User: A phenylalanine sits between an arginine and a leucine in a loop of UPF0102 protein NCTC13150_00934, from Urinicoccus. What makes a better nanobody against this target?
Target sequence: MNHISFGARGEEIAANYLSNLGYKILRRNYKNSIGELDIIALDGITLVVVEVKTRKNDRYGHAFEAVHESKQRKIKDTTLLFLQEEGNRFLECRFDVIEVYPYREKQCNHFIDAFW
Starting nanobody: QVQLVESGGGLVQAGGSLRLSCTASGYDISDDILAWYRQAPGKERELVAAISDNGRTRYADSVKGRFTISRDNTKNTVSLQMDSLKPEDTAVYYCNAQLFEEYTGSVREFWGQGTQVTVSS

Folding the sequences together gives this model.
């Protein structure tokens, strides 16, 4: 049975959104000894690590939800190990957030360079 | 079997120009990120310029506005036009091709042997 969770559906929507923008999706749900990354992609020569936040349709508007500082550090450290093992040391690296609303007409809010 | 062969290096006066060319054989570079790196004596190898498969470019700050990277997939080549050369541009220049495999994140990478560029004052 191919039941997928709400979050996994959101990541698929985000990956398709990025592909339609011309990004290459390198990895999804990457894990190493330090942590996990939702999506690793290339935007030209820039490595883009994307944190995906999936939300149900809410009758009240949502402000952008920042990624907590401790999670930001985990993502950065996980990315550094990835770059050491498989990446190109001279590529630029960027951290994005995509908020996904699966039931809205516009499903993705893409926040480029959302944290550093 | 796969080779990247650089050409166009040499000795040039400060303020002059050179055009480096790199041709791949045994390998189609159309999907690769292509780059030029350089290494001066006693220094770390550094990125000079890169160009993606869809034509997006990046340059080191030290060469921006003076160097231009380009690719010609039909000739299986990447080139570096170097204008307004300075003595600090003196280095061995290396051609690089990288293919990032989708969904695995693996990198296939090839390097040329390098070509010397010497800029005299």
């Amino acid at each position: 049975m191919n039941h997928i969770s709400f979050g996994a559906r959101g990541e698929e929507i985000a990956a398709n959104y990025l592909s339609n923008l011309g990004y290459k999706i390198l990895r999804r749900n990457y894990k190493n000894s330090i942590g996990e990354l939702d999506i690793i992609a290339l935007d030209g020569i820039t490595l883009v690590v994307v944190e995906v936040k999936t939300r149900k349709n809410d009758r009240y508007g949502h402000a952008f939800e920042a990624v907590h500082e401790s999670k930001q550090r985990k993502i950065k450290d996980t990315t550094l190990l990835f770059l050491q093992e498989e990446g190109n040391r001279f590529l630029e690296c960027r951290f994005d957030v995509i908020e996904v609303y699966p039931y809205r007409e516009k499903q993705c809010n893409h926040f480029i360079d959302a944290f550093w | 079997q796969v080779q990247l062969v650089e050409s166009g290096g040499g000795l040039v006066q400060a303020g002059g120009s050179l055009r480096l060319s790199c041709t791949a054989s045994g390998y189609d570079i159309s999907d690769d990120i292509l780059a030029w790196y350089r290494q001066a004596p006693g220094k770390e190898r550094e990125l000079v310029a890169a160009i993606s498969d869809n034509g997006r470019t990046r340059y080191a700050d030290s060469v921006k506005g003076r160097f231009t990277i380009s690719r010609d997939n039909t000739k299986n080549t990447v080139s570096l036009q170097m204008d307004s050369l300075k003595p600090e541009d003196t280095a061995v220049y290396y051609c690089n091709a990288q293919l990032f495999e989708e969904y695995t994140g693996s990198v296939r990478e090839f390097w040329g042997q390098g070509t010397q560029v010497t800029v005299s004052s």

Reply: Comparing swaps with the best design so far, the reference, offers clues. Every structure and outcome here is a model's prediction, untested by experiment. Numbering is sequential along each chain, not an antibody scheme.

User: The start has no reliable pose, so its contacts are unknown. Does Asp53Lys in CDR2, with Tyr103Phe in CDR3, compromise predicted binding?

Reply: Yes, predicted binding falls. Reversing a charge and removing a hydroxyl leaves the pose uncertain, so contacts offer no explanation.

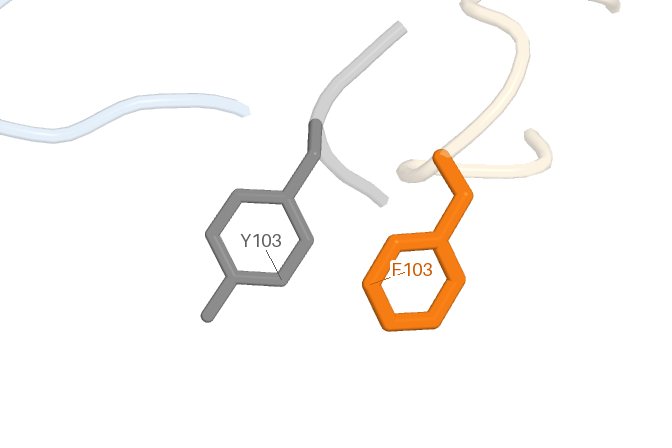
Tyr103Phe, with no target residue close enough to draw; close-ups show old side chains gray, new ones orange and target residues blue. Throughout, dashed lines are the polar contacts of just the one model drawn; only those that persist from model to model count as bonds in the text.

User: Do Phe100Tyr and Ser106Asp, at CDR3 positions without known partners, reduce the binder's modelled hold?

Reply: Yes, the modelled hold is reduced. With an added hydroxyl and negative charge, there is still no dependable pose to interpret.

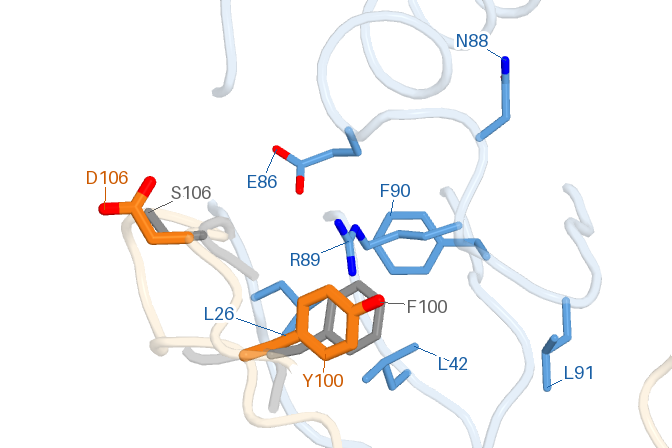
Phe100Tyr and Ser106Asp, with target Leu26, Leu42, Arg89 and Phe90.

User: True or false: Asp53Tyr with Tyr103Arg, again with no known contacts, is predicted to make a weaker binder.

Reply: True, it is predicted to be weaker. Its placement stays unresolved, as does the cause.

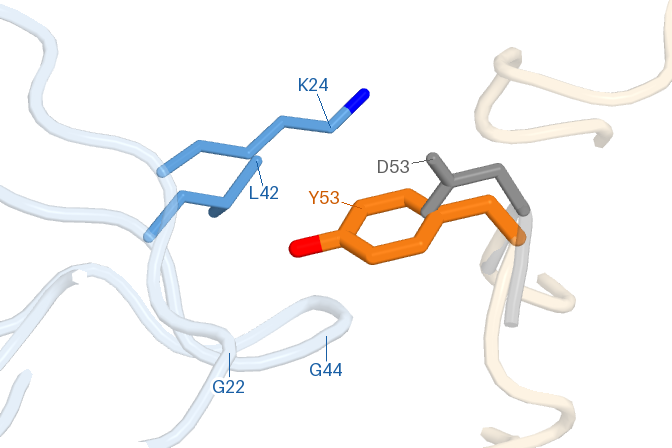
Asp53Tyr, with target Lys24, Leu42 and Gly44.

User: Would Asn96Arg and Phe100Gly, in the still unplaced CDR3, be expected to raise or lower binding?

Reply: Lower it, the prediction says. Glycine removes a large hydrophobic side chain, but without a credible pose neither swap can be blamed.

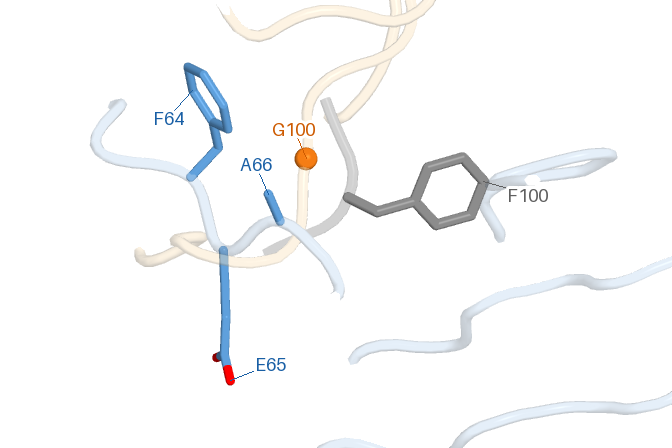
Phe100Gly, with target Phe64, Glu65 and Ala66.

User: Tyr59 in CDR2 has no established partner either. Does Tyr59Ala compromise computed binding?

Reply: No, it is a large predicted improvement and becomes the reference. A confident pose appears, although Ala59 only grazes target Leu91. Perhaps the tyrosine ring obstructed this approach, so trimming it lets other residues reach the target.

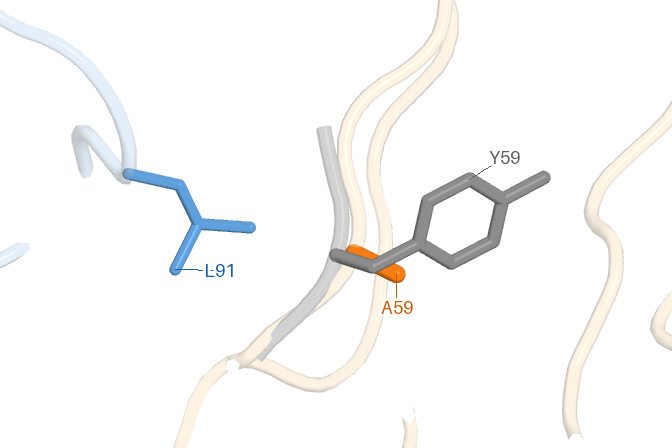
Tyr59Ala, with target Leu91.

User: In that pose, binder Arg56 in CDR2 forms a salt bridge with target Asp43, and Gly105 in CDR3 hydrogen-bonds to target Leu26, backbone to backbone. Do Arg56Met and Gly105Asp loosen the predicted hold?

Reply: Yes, the computed hold weakens. Met56 rests against target Asp43, Gly44 and Ile45 but has no charge to pair. Asp105 gains a salt bridge with target Arg27, yet its backbone bond goes, along with binder Tyr103's backbone bonds to Ile25 and Leu26. Those losses probably outweigh the gain.

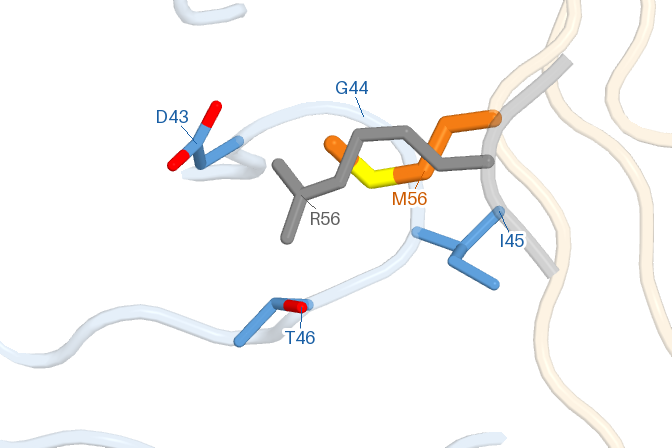
Arg56Met, with target Asp43, Gly44, Ile45 and Thr46.

User: Ala50 in CDR2 just brushes target Ile45. True or false: Ala50Leu weakens modelled binding.

Reply: True, predicted binding drops sharply, and the pose becomes unreliable. Leucine might seem a natural partner for isoleucine, but there is probably too little room.

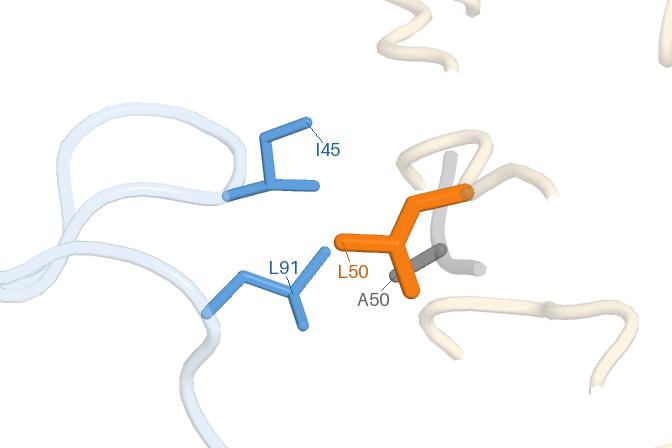
Ala50Leu, with target Ile45 and Leu91.

User: Arg56 pairs with target Asp43, while Arg58, also in CDR2, lies against target Ile45 and Leu91 and pairs with Glu92. Would Arg56Lys plus Arg58Tyr be predicted to raise or lower binding?

Reply: Lower it, most likely. Lys56 scarcely reaches Asp43, and Tyr58 keeps only Ile45. Binder Asp53 gains a salt bridge to target Lys24, but binder Gln98 loses its hydrogen bond to Arg89. Positive charge alone may not replace arginine's reach and broad hydrogen-bonding tip, though either swap could be responsible.

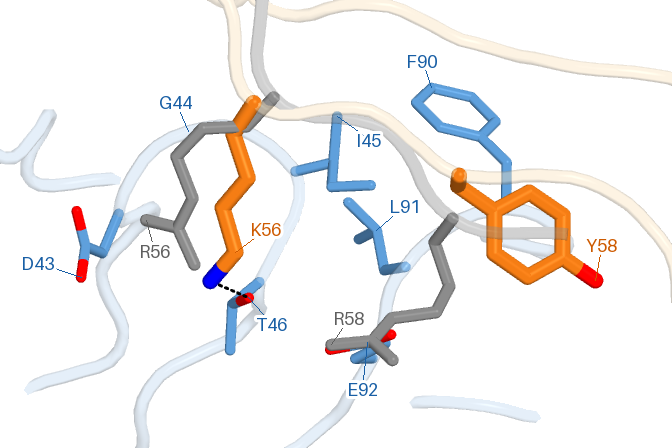
Arg58Tyr and Arg56Lys, with target Asp43, Ile45, Leu91 and Glu92.

User: Does Arg58Ile alone, at that position touching target Ile45, Leu91 and Glu92, compromise expected binding?

Reply: Yes, in the model it does. Ile58 contacts Ile45 and Glu92 but gives up Leu91 and the salt bridge. A branched hydrophobic side chain may be a poor neighbour for that acid.

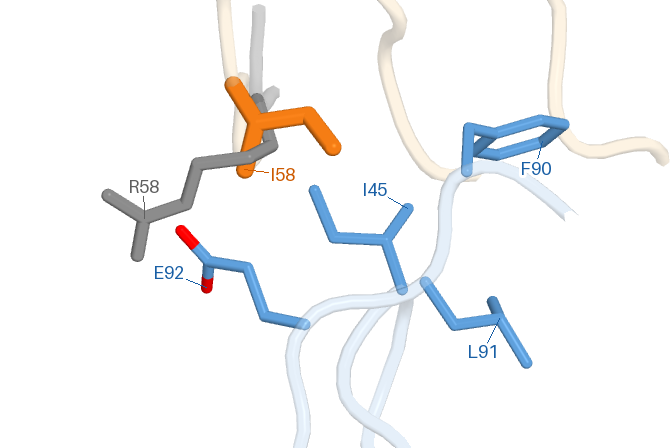
Arg58Ile, with target Ile45, Leu91 and Glu92.

User: Binder Phe100 nestles among target Leu26, Leu42, Arg89 and Phe90, its backbone hydrogen-bonded to Lys24. Neighbouring Glu101 skims Leu26. Do Phe100Leu and Glu101Asn reduce the computed hold?

Reply: Yes, the predicted hold is greatly reduced, with no trustworthy pose. Since Glu101 touches so little, I suspect leucine fails to fill the ring's space, but the swaps are not separated.

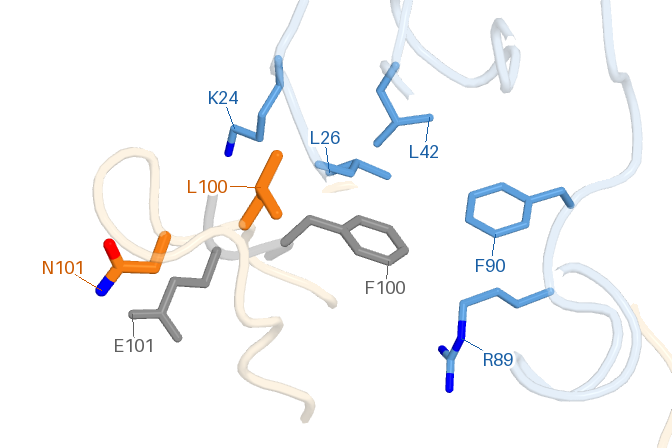
Phe100Leu and Glu101Asn, with target Leu26, Leu42, Arg89 and Phe90.

User: Arg56 pairs with target Asp43, and Glu109 in CDR3 with target Arg89. True or false: Arg56Lys with Glu109Trp is expected to make a weaker binder.

Reply: True, it is computed to be far weaker and has no settled pose. The earlier Lys56 variant kept its pose, which casts suspicion on replacing Arg89's acidic partner with a bulky, neutral ring.

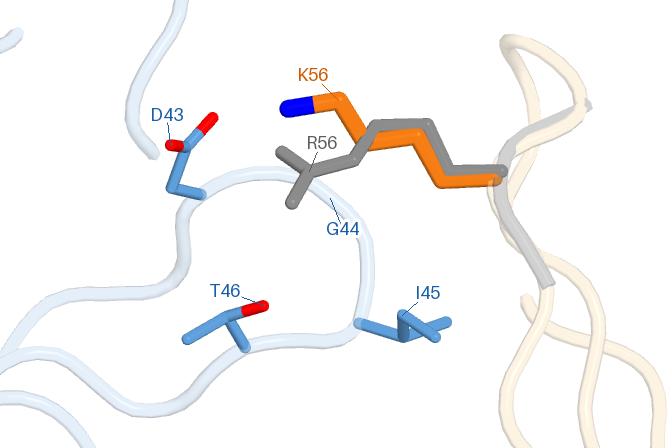
Arg56Lys, with target Asp43, Gly44, Ile45 and Thr46.

User: Phe100 occupies the patch around target Leu42 and Phe90, and Glu109 pairs with Arg89. Would Phe100Trp with Glu109Asp be expected to raise or lower binding?

Reply: Raise it, by prediction, and both swaps enter the reference. Trp100 keeps phenylalanine's contacts and reaches target Glu86, while Asp109 preserves the salt bridge. Binder Leu47 in the framework now meets Phe90, although Arg58 leaves Ile45. The larger ring plausibly fills the patch better, but the shorter acid may also contribute.

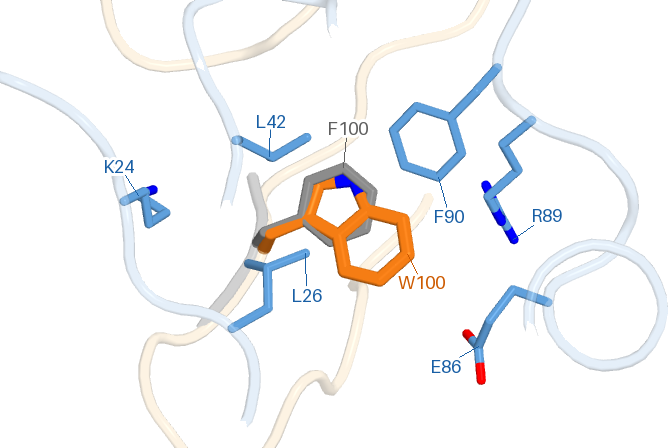
Phe100Trp, with target Leu26, Leu42, Glu86, Arg89 and Phe90.

User: Binder Tyr103 lies on target Ile25 and makes backbone bonds with Ile25 and Leu26. Thr104 lightly touches Leu26 and Arg27. Do Tyr103Met and Thr104Ile compromise predicted binding?

Reply: Yes, expected binding declines. Neither new residue keeps a steady contact, and binder Trp100, Glu102 and Gly105 lose hydrogen bonds to the target's Lys24–Leu26 strand. Binder Asp53 pairs with Lys24 and Arg58 regains Ile45, but CDR3 appears to peel away from the strand.

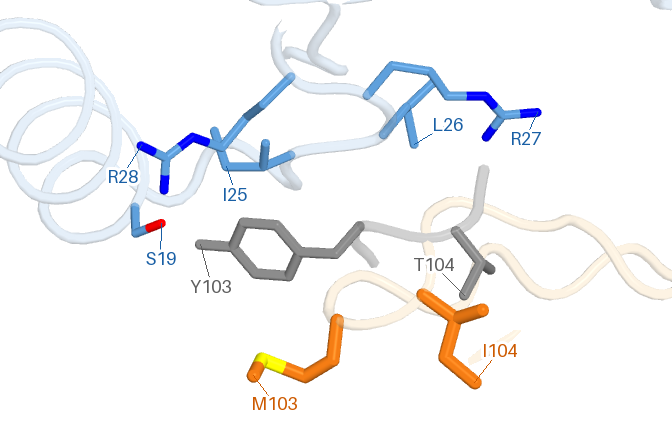
Tyr103Met and Thr104Ile, with target Ser19, Ile25, Leu26 and Arg27.

User: Arg58 touches target Leu91 and pairs with Glu92. Glu102 in CDR3 rests on target Lys24 and hydrogen-bonds to Ile25's backbone. Do Arg58Ser and Glu102Asn loosen the modelled hold?

Reply: No, the predicted hold becomes firmer, and both swaps join the reference. Ser58 contacts Leu91 and Glu92 without a salt bridge. Asn102 keeps glutamate's contacts and adds a hydrogen bond to Ser19 on the target's helix. Binder Tyr103 gains Asn16 and Ser19, and Ile33 gains Leu42, while the backbone bonds to Leu26 and Trp100's contact with Glu86 disappear. CDR3 seems to settle toward the helix, though neither swap can take sole credit.

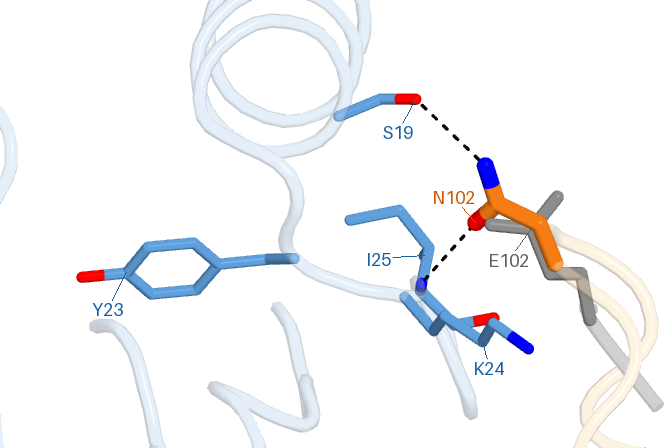
Glu102Asn, with target Ser19, Tyr23, Lys24 and Ile25.

User: Arg56 now engages both the side chain and backbone of target Asp43, and Asn102 contacts Ser19, Lys24 and Ile25. True or false: Arg56Pro with Asn102Asp weakens computed binding.

Reply: True, modelled binding weakens. Asp102 keeps all of asparagine's contacts, whereas Pro56 abandons Asp43 and merely grazes Ile45. Losing arginine is the likelier cause, although the added negative charge could matter.

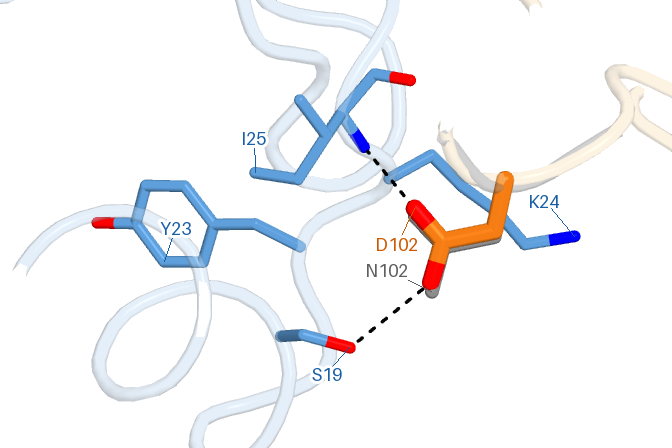
Asn102Asp, with target Ser19, Tyr23, Lys24 and Ile25.

User: Ile33 in CDR1 sits against target Leu42 and Ile45, and Asp109 pairs with Arg89. Would Ile33Tyr with Asp109Gly be predicted to raise or lower binding?

Reply: Lower it greatly, according to the model, which can no longer place the binder confidently. Tyrosine may crowd that hydrophobic contact, and glycine cannot form the salt bridge; either could suffice.

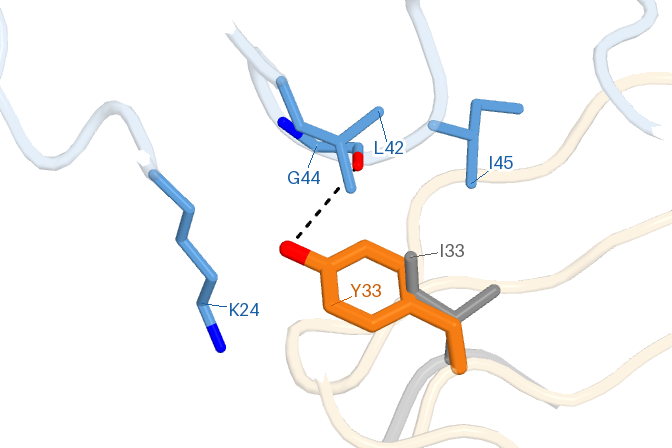
Ile33Tyr, with target Lys24, Leu42, Gly44 and Ile45.

User: Trp100 covers target Leu26, Leu42, Arg89 and Phe90, while Tyr103 engages Asn16, Ser19 and Ile25. Do Trp100Gln and Tyr103Asp compromise modelled binding?

Reply: Yes, predicted binding falls steeply and the pose is in doubt. Replacing both rings with smaller polar groups probably removes much of CDR3's packing.

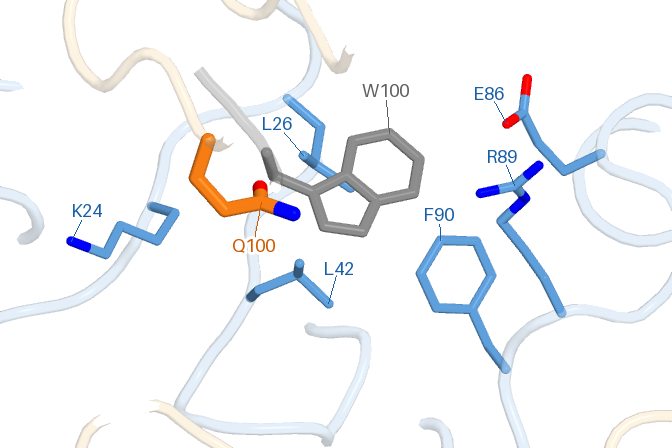
Trp100Gln, with target Leu26, Leu42, Arg89 and Phe90.

User: Which design comes out best?

Reply: The one carrying Arg58Ser, Tyr59Ala, Phe100Trp, Glu102Asn and Glu109Asp. It has a confident modelled interface and is predicted to bind far better than the start.
Its sequence: QVQLVESGGGLVQAGGSLRLSCTASGYDISDDILAWYRQAPGKERELVAAISDNGRTSAADSVKGRFTISRDNTKNTVSLQMDSLKPEDTAVYYCNAQLWENYTGSVRDFWGQGTQVTVSS

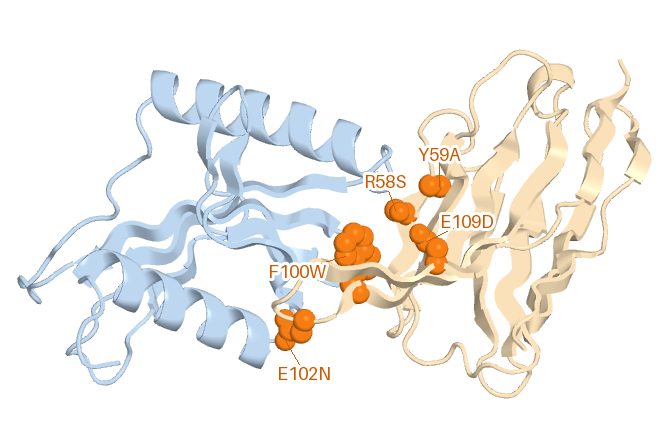
The final complex, target pale blue and binder pale orange, with side chains that differ from the start as orange spheres.

User: What does this target want from a binder?

Reply: The predictions favor a large aromatic at binder position 100, against target Leu26, Leu42, Arg89 and Phe90. They favor a short polar residue at 102 and tyrosine at 103 along the Ile25 strand and neighbouring helix, arginine at 56 for target Asp43, and an acid at 109 for Arg89. Binder Ile33 and Leu47 add hydrophobic packing, and serine is accommodated at 58.

Positions 50 and 59 fare best small, and single swaps support both. Isoleucine at 58 is also disfavored on its own. The other cautions rest on paired swaps: avoid losing the rings at 100 and 103, enlarging 33, replacing Arg56, removing the charge at 109, or pulling CDR3 off the target's strand.